Biochemist: What surface does this minibinder cover on its target, an HD domain-containing protein from Bdelloidea?

Structural biologist: A mostly helical patch of aromatic and aliphatic side chains mixed with charged ones. The binder has 63 residues and lays its second and third helices across it. Every structure and outcome here is a prediction, with no measured affinity behind it.

Biochemist: The target sequence is: MSSIDNSLNEIRSLYEQHGDSEYYGEQITQYEHAIQAAYFTEKFDAADYELIIAAFLHDIGHLLGKDEDELMSDYGVMRHEIIGAEYLKQRHFSDRICRLIQNHVNAKRYLTYINNDYYNKLSDASKKTLEYQGGPMTQHEAEKFQQDPLFNLCLKLRSFDEAAKLVDFDYTEKGEHYWTLVRNHLISNSLQ

The starting binder is: MEIDYNGKSPLEFLQETLKKLPSMDEIREFLQKHPDILDQMSQEEGQEFGDSFVILMIEKSMQ

Backbone model:
């Protein structure tokens, strides 16, 4: 319990101290984006708490970036999905949450491979971050990604991530609900 | 602002409405204007809509 509370407080502190920063290239904050992603995920799939938590925390690696200090220019932390997934794994989040987060950039790379119009409609910031992330997938990479058991969930998460860019909309009062889900997950997962 | 679903389920209304919109930007605008519409769906409707939303995103990118 104290280890769970320490991990929860540490993660909350990242969002309290750094979550007011701009979500790269968009008119919302990091915390606003996290809450919106969780909200859309919950409304589309309220029973999958792990997916909701993965959506809530998917960009946590951007809040960790100064210690992992290779930046994509002004566009965010290099490999934030890997950094975030490893950070949460060390704090006893389930493998499923960590894999969903680690793969959320691969979902973008996959969609830009299968759909050139999706690539063309990315903002300049997103195109530049995609370049740092390895670019659109090759055919071989896409075939391998399609075989991942989480493939369909990764695409669903990406669609919620795309929706979670609403401006002039304040969801931040919902934050305590998502922190409660995180706490419950840590309790449940630590008992295994 | 309550939406008149005209006898349709919230899922049917959303699927029909969003399919007519030409882009993800207009889909986001619709959702901004109707912040509680997603709360109108049952859990089963939400799951079905979430599963289809990936397809919708791809279709709007292919226009």

Each step alters the reference, meaning the best design so far. What happens with the binder replacements L38M, Q47L and F49Q?

Structural biologist: The variant is expected to be a much weaker binder. All three original residues meet target F44: L38 and F49 pack against it, and Q47 makes a backbone hydrogen bond. Disturbing that nonpolar cover may be the cause, but the variant has no reliable pose in which to check.

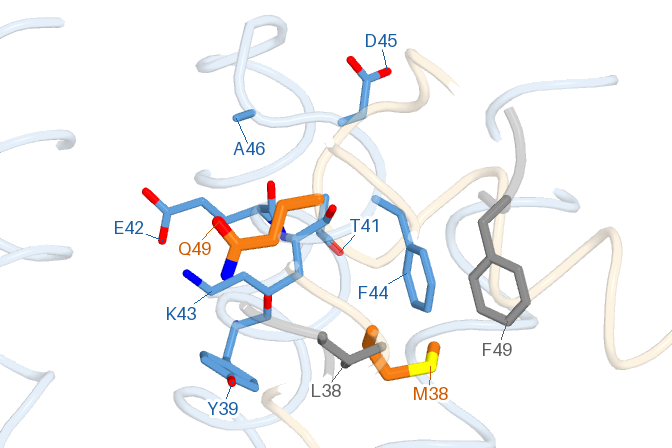
L38M and F49Q overlaid on the reference pose near target K43 and F44, with old side chains gray, new ones orange and target residues blue. These views use one predicted model apiece and draw its polar contacts as dashes; a bond that most other predictions lack is treated as absent in the text.

Biochemist: And Q32L, F49Y and I58T?

Structural biologist: The modelled interface deteriorates sharply, leaving the binder's placement uncertain. Q32 hydrogen bonds to the backbone of target V167, which a leucine side chain cannot do. F49 and I58 rest on target F44 and L111, and both replacements bring hydroxyls to nonpolar contacts. Any of these could contribute.

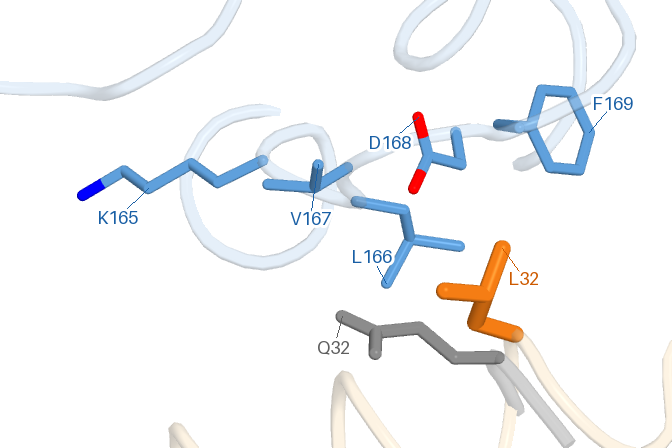
Q32L beside target L166, V167 and F169.

Biochemist: What about R28K with D51Y?

Structural biologist: Much weaker binding is expected. In the reference, R28 forms a salt bridge with target E162 and bonds to its backbone, while D51 pairs with target K156. Tyrosine removes a charge, and lysine lacks arginine's branched hydrogen-bonding group. Both links may suffer, though no dependable pose emerges.

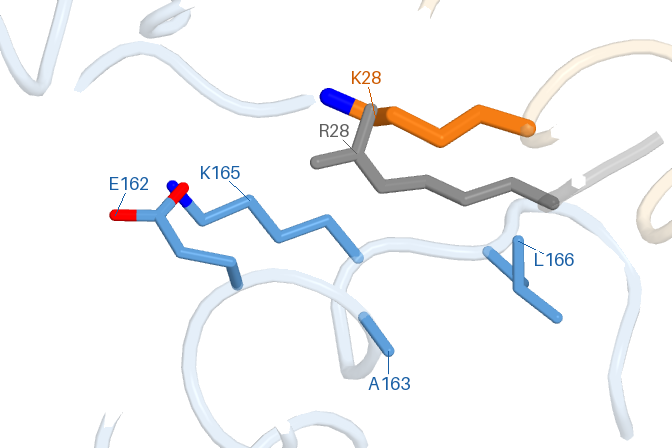
R28K near target E162, K165 and L166.

Biochemist: How do L38F, Q43V and I58V fare?

Structural biologist: The modelled interface deteriorates, and the new contacts are unresolved. Binder L38 nestles among target F40, K43 and F44, where a rigid ring may fit poorly. Shortening I58 could loosen its contact with target L111. Binder Q43 only grazes target A46.

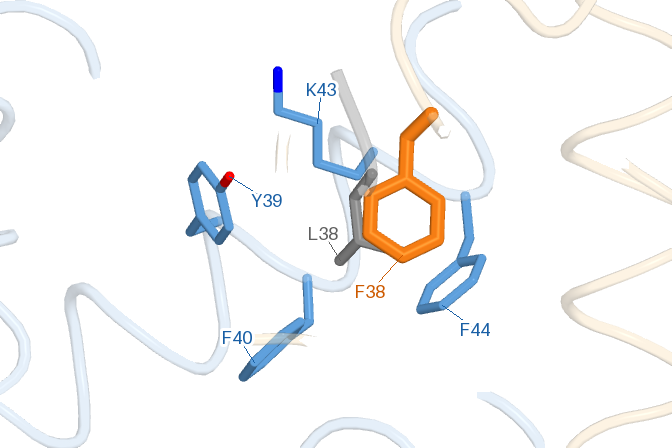
L38F among target Y39, F40, K43 and F44.

Biochemist: Suppose the step is R28I and S61D.

Structural biologist: That is expected to be a far weaker binder, with no settled pose. Isoleucine cannot reproduce arginine's polar bonds to target E162, and aspartate puts a charge where binder S61 lies against target Y118. Their effects can't be separated.

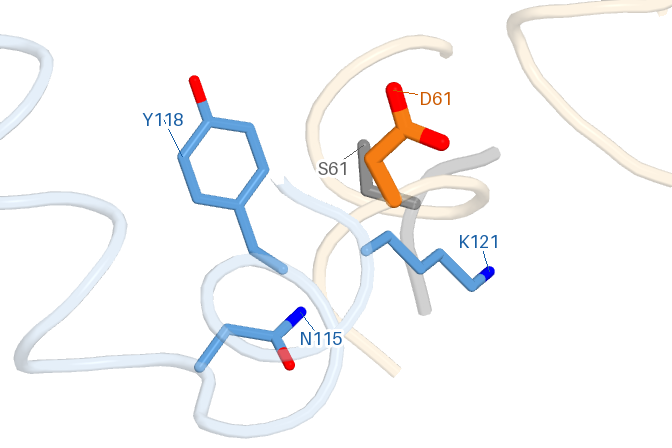
S61D near target N115, Y118 and K121.

Biochemist: What comes of G50S and M62K?

Structural biologist: Weaker binding is predicted. G50 sits just within reach of target F44, K156 and F160, and M62 skims target N115 and D117. Such light contacts explain little, and the variant can't be placed reliably. Perhaps position 50 lacks room for a side chain.

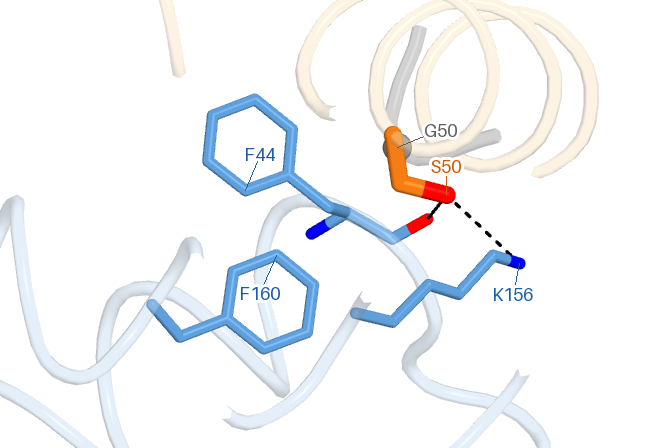
G50S beside target F44, K156 and F160.

Biochemist: And Q47K alone?

Structural biologist: The modelled interface improves, and this becomes the reference. The local contacts don't explain it: the backbone hydrogen bond to target F44 disappears, and the lysine lies near target K156, a like charge. Binder F53 does gain packing against target F160, so the benefit may come from how helix 3 settles.

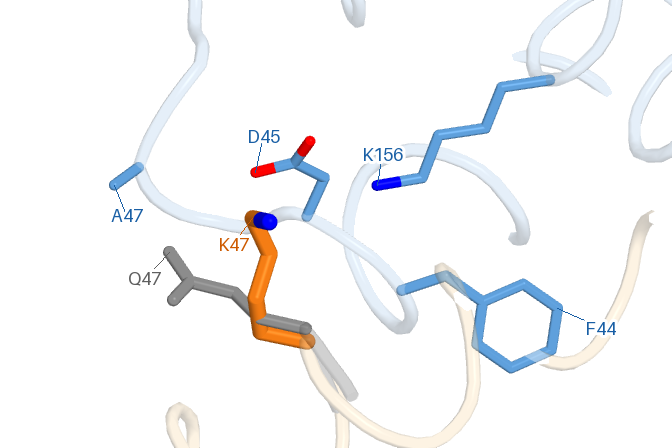
Q47K near target F44, D45 and K156.

Biochemist: With K47 in place, what do Q32S and F49M do?

Structural biologist: They give what is expected to be a much stronger binder, and both are carried forward. Serine keeps the hydrogen bond to the backbone of target V167 while shedding glutamine's packing on L166 and V167. Methionine covers target F44 as phenylalanine did. A compact polar residue may suit the loop, or a flexible chain may fit the ring better, but neither replacement is isolated.

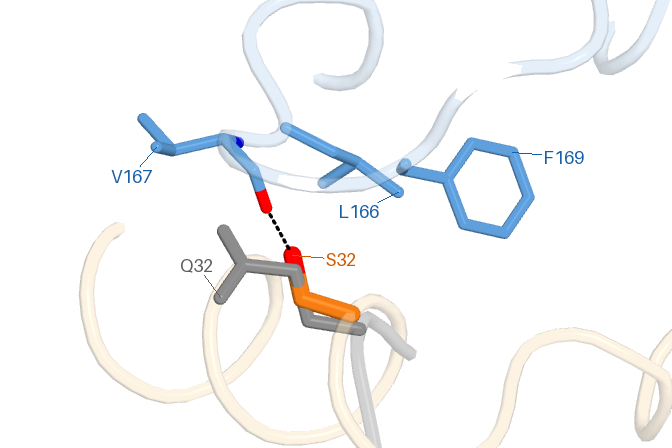
Q32S beside target L166, V167 and F169.

Biochemist: How about D36E with L38K?

Structural biologist: The modelled interface deteriorates severely, and no trustworthy pose remains. Binder D36 has no stable partner, whereas L38 sits against target Y39, F40, K43 and F44. I suspect the lysine, which would put a charge among aromatic rings and beside another lysine.

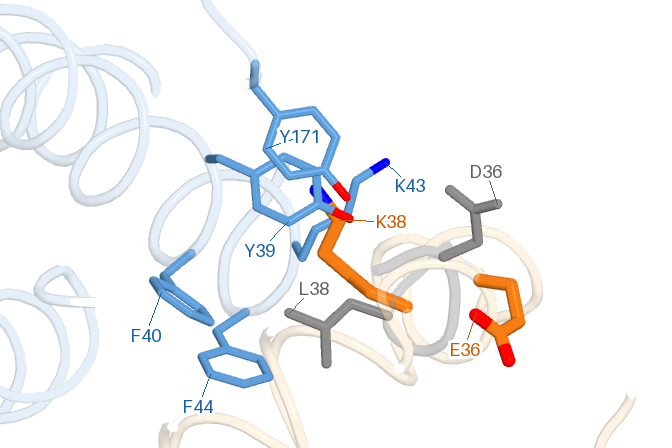
L38K and D36E overlaid on the reference pose near target Y39, F40, K43 and F44.

Biochemist: What does Q43E do?

Structural biologist: Predicted binding is essentially unchanged, so the reference keeps glutamine. Both side chains lean on target A46 and have similar shapes, which suggests the added charge matters little here.

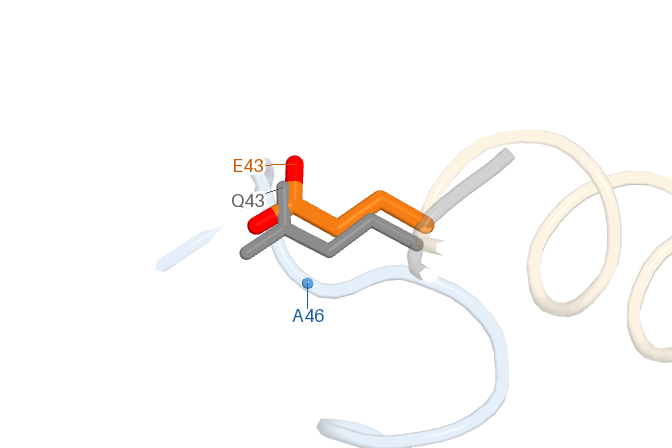
Q43E next to target A46.

Biochemist: Take L31F, D39S and F53I together.

Structural biologist: This variant is expected to be a much weaker binder. F31 retains leucine's contacts with target F40 and L166. Serine, however, loses aspartate's salt bridge to target K43 and hydrogen bond to target Y39. Binder F53 spans target F44, S159, F160 and A163, while isoleucine reaches only F44. Elsewhere, binder I58 gains target L155, but M57 and S61 lose target E162 and Y118. The losses at positions 39 and 53 look the likeliest causes.

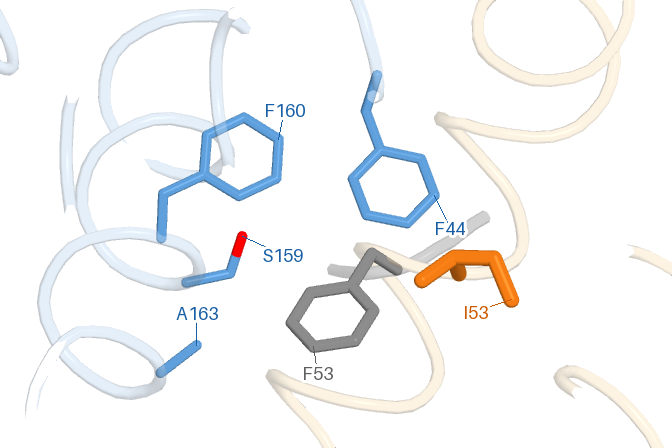
F53I with target F44, S159, F160 and A163.

Biochemist: And M24I, R28K and D36A?

Structural biologist: The modelled interface deteriorates greatly. M24's packing against target E162 goes, as do R28's salt bridge and backbone hydrogen bond to that residue. K28 holds only target L166, which binder L31 now loses. Position 36 has no steady contact either way. Apparently, positive charge alone doesn't secure E162 in this variant.

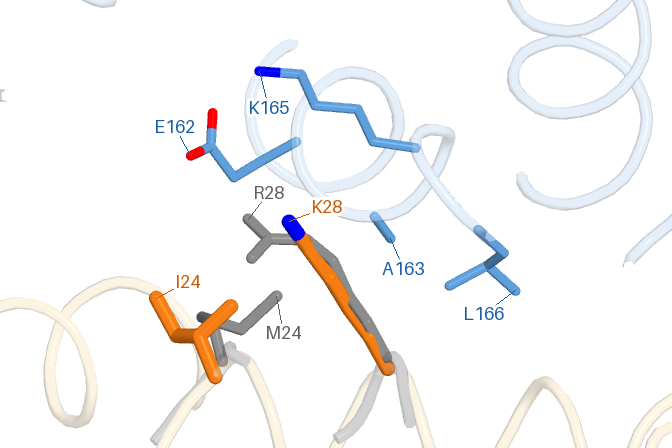
R28K and M24I near target E162, K165 and L166.

Biochemist: What about D39V by itself?

Structural biologist: Far weaker binding is expected, and here a single replacement is responsible. The variant's pose is uncertain, but valine can neither pair with target K43 nor hydrogen bond to target Y39 as aspartate does. That polar attachment seems important.

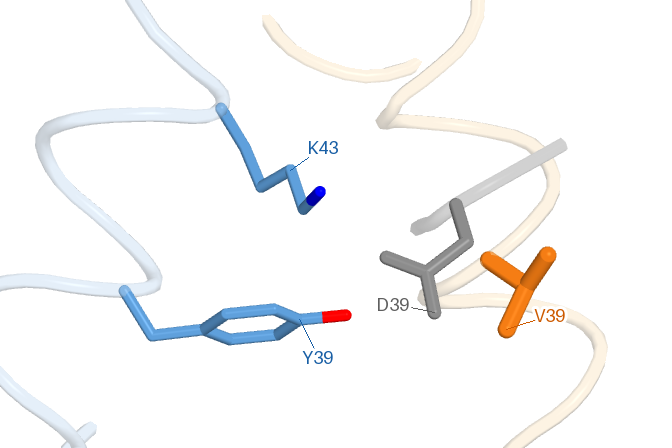
D39V beside target Y39 and K43.

Biochemist: And Q63S?

Structural biologist: The modelled interface holds about level, and the reference stays. Glutamine only brushes target K121, while serine hydrogen bonds with target D117. At a chain end, such bonds may do little more than replace bonds to water.

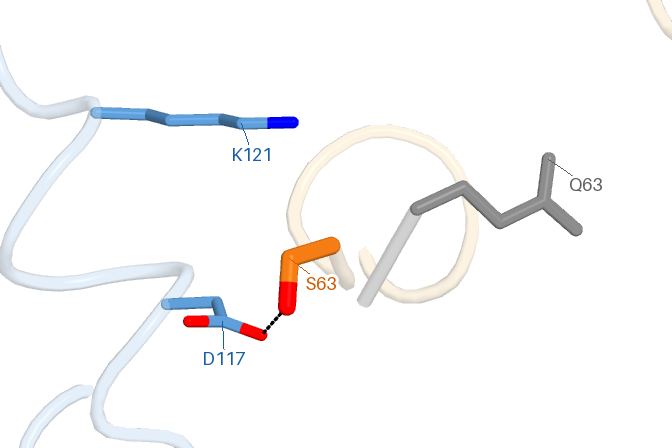
Q63S near target D117 and K121.

Biochemist: How do L31I and G50I fare?

Structural biologist: The modelled interface deteriorates badly, with no credible pose. L31 lies on target F40 and L166, where isoleucine's branching may fit less well. A bulky residue at position 50 could also crowd target F44, K156 and F160.

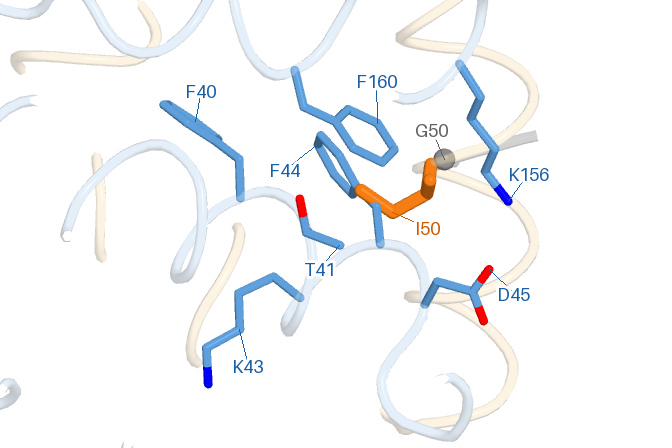
G50I overlaid on the reference pose near target F44, K156 and F160.

Biochemist: What follows from P35L, M57Y and M62S?

Structural biologist: The design is expected to be a stronger binder, so all three enter the reference. Proline hardly reaches target Y39, whereas leucine packs against Y39, F40 and F169. Y57 keeps methionine's contacts with target Y118, S159 and E162, adds R158, and hydrogen bonds to Y118 and R158. S62 trades packing on target N115 for a hydrogen bond. Meanwhile, binder S32 swaps its bond to target V167 for packing on L166, and binder D39 loses its bond to target Y39. Broader coverage plausibly outweighs those losses, though the credit can't be divided.

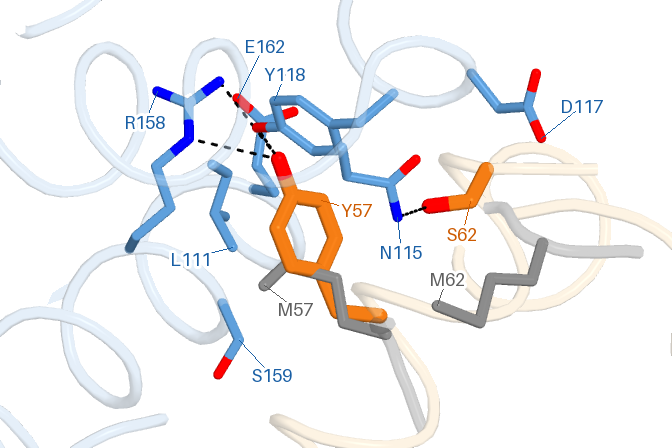
M57Y and M62S near target N115, Y118, R158 and E162.

Biochemist: What about R28I, G50E and S62K?

Structural biologist: A much weaker binder is expected, and its placement is unclear. The replacements remove the side chains that bond to target E162 and N115, and put a charge at position 50 near target F44 and F160. Each could hurt.

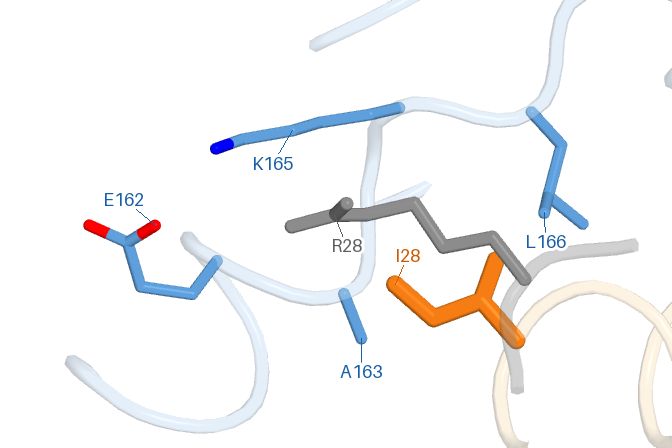
R28I near target E162, K165 and L166.

Biochemist: Which design comes out best overall?

Structural biologist: The one carrying Q32S, P35L, Q47K, F49M, M57Y and M62S. It is expected to be a much stronger binder than the start, and its interface is confidently modelled. Its sequence is: MEIDYNGKSPLEFLQETLKKLPSMDEIREFLSKHLDILDQMSQEEGKEMGDSFVILYIEKSSQ

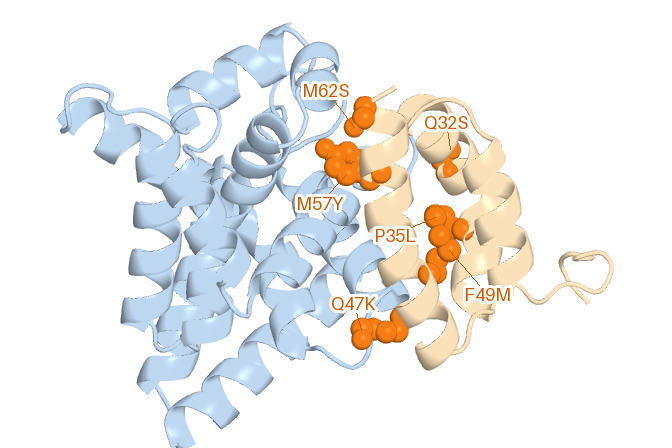
The whole final complex, with the target pale blue, the binder pale orange and side chains that differ from the start as orange spheres.

Biochemist: So what does this target want from a binder?

Structural biologist: The predictions favor nonpolar cover over target F40, F44 and F160, supplied by binder L31, L35, L38, M49 and F53. Around it, they favor binder R28 facing target E162, D39 facing target K43 and D51 facing target K156. They also favor lysine at 47 and, within combined steps, tyrosine at 57 and serines at 32 and 62. They argue against losing the acid at 39 and, less directly because other replacements come along, against replacing R28 or L38, shrinking F53 or adding a side chain at G50.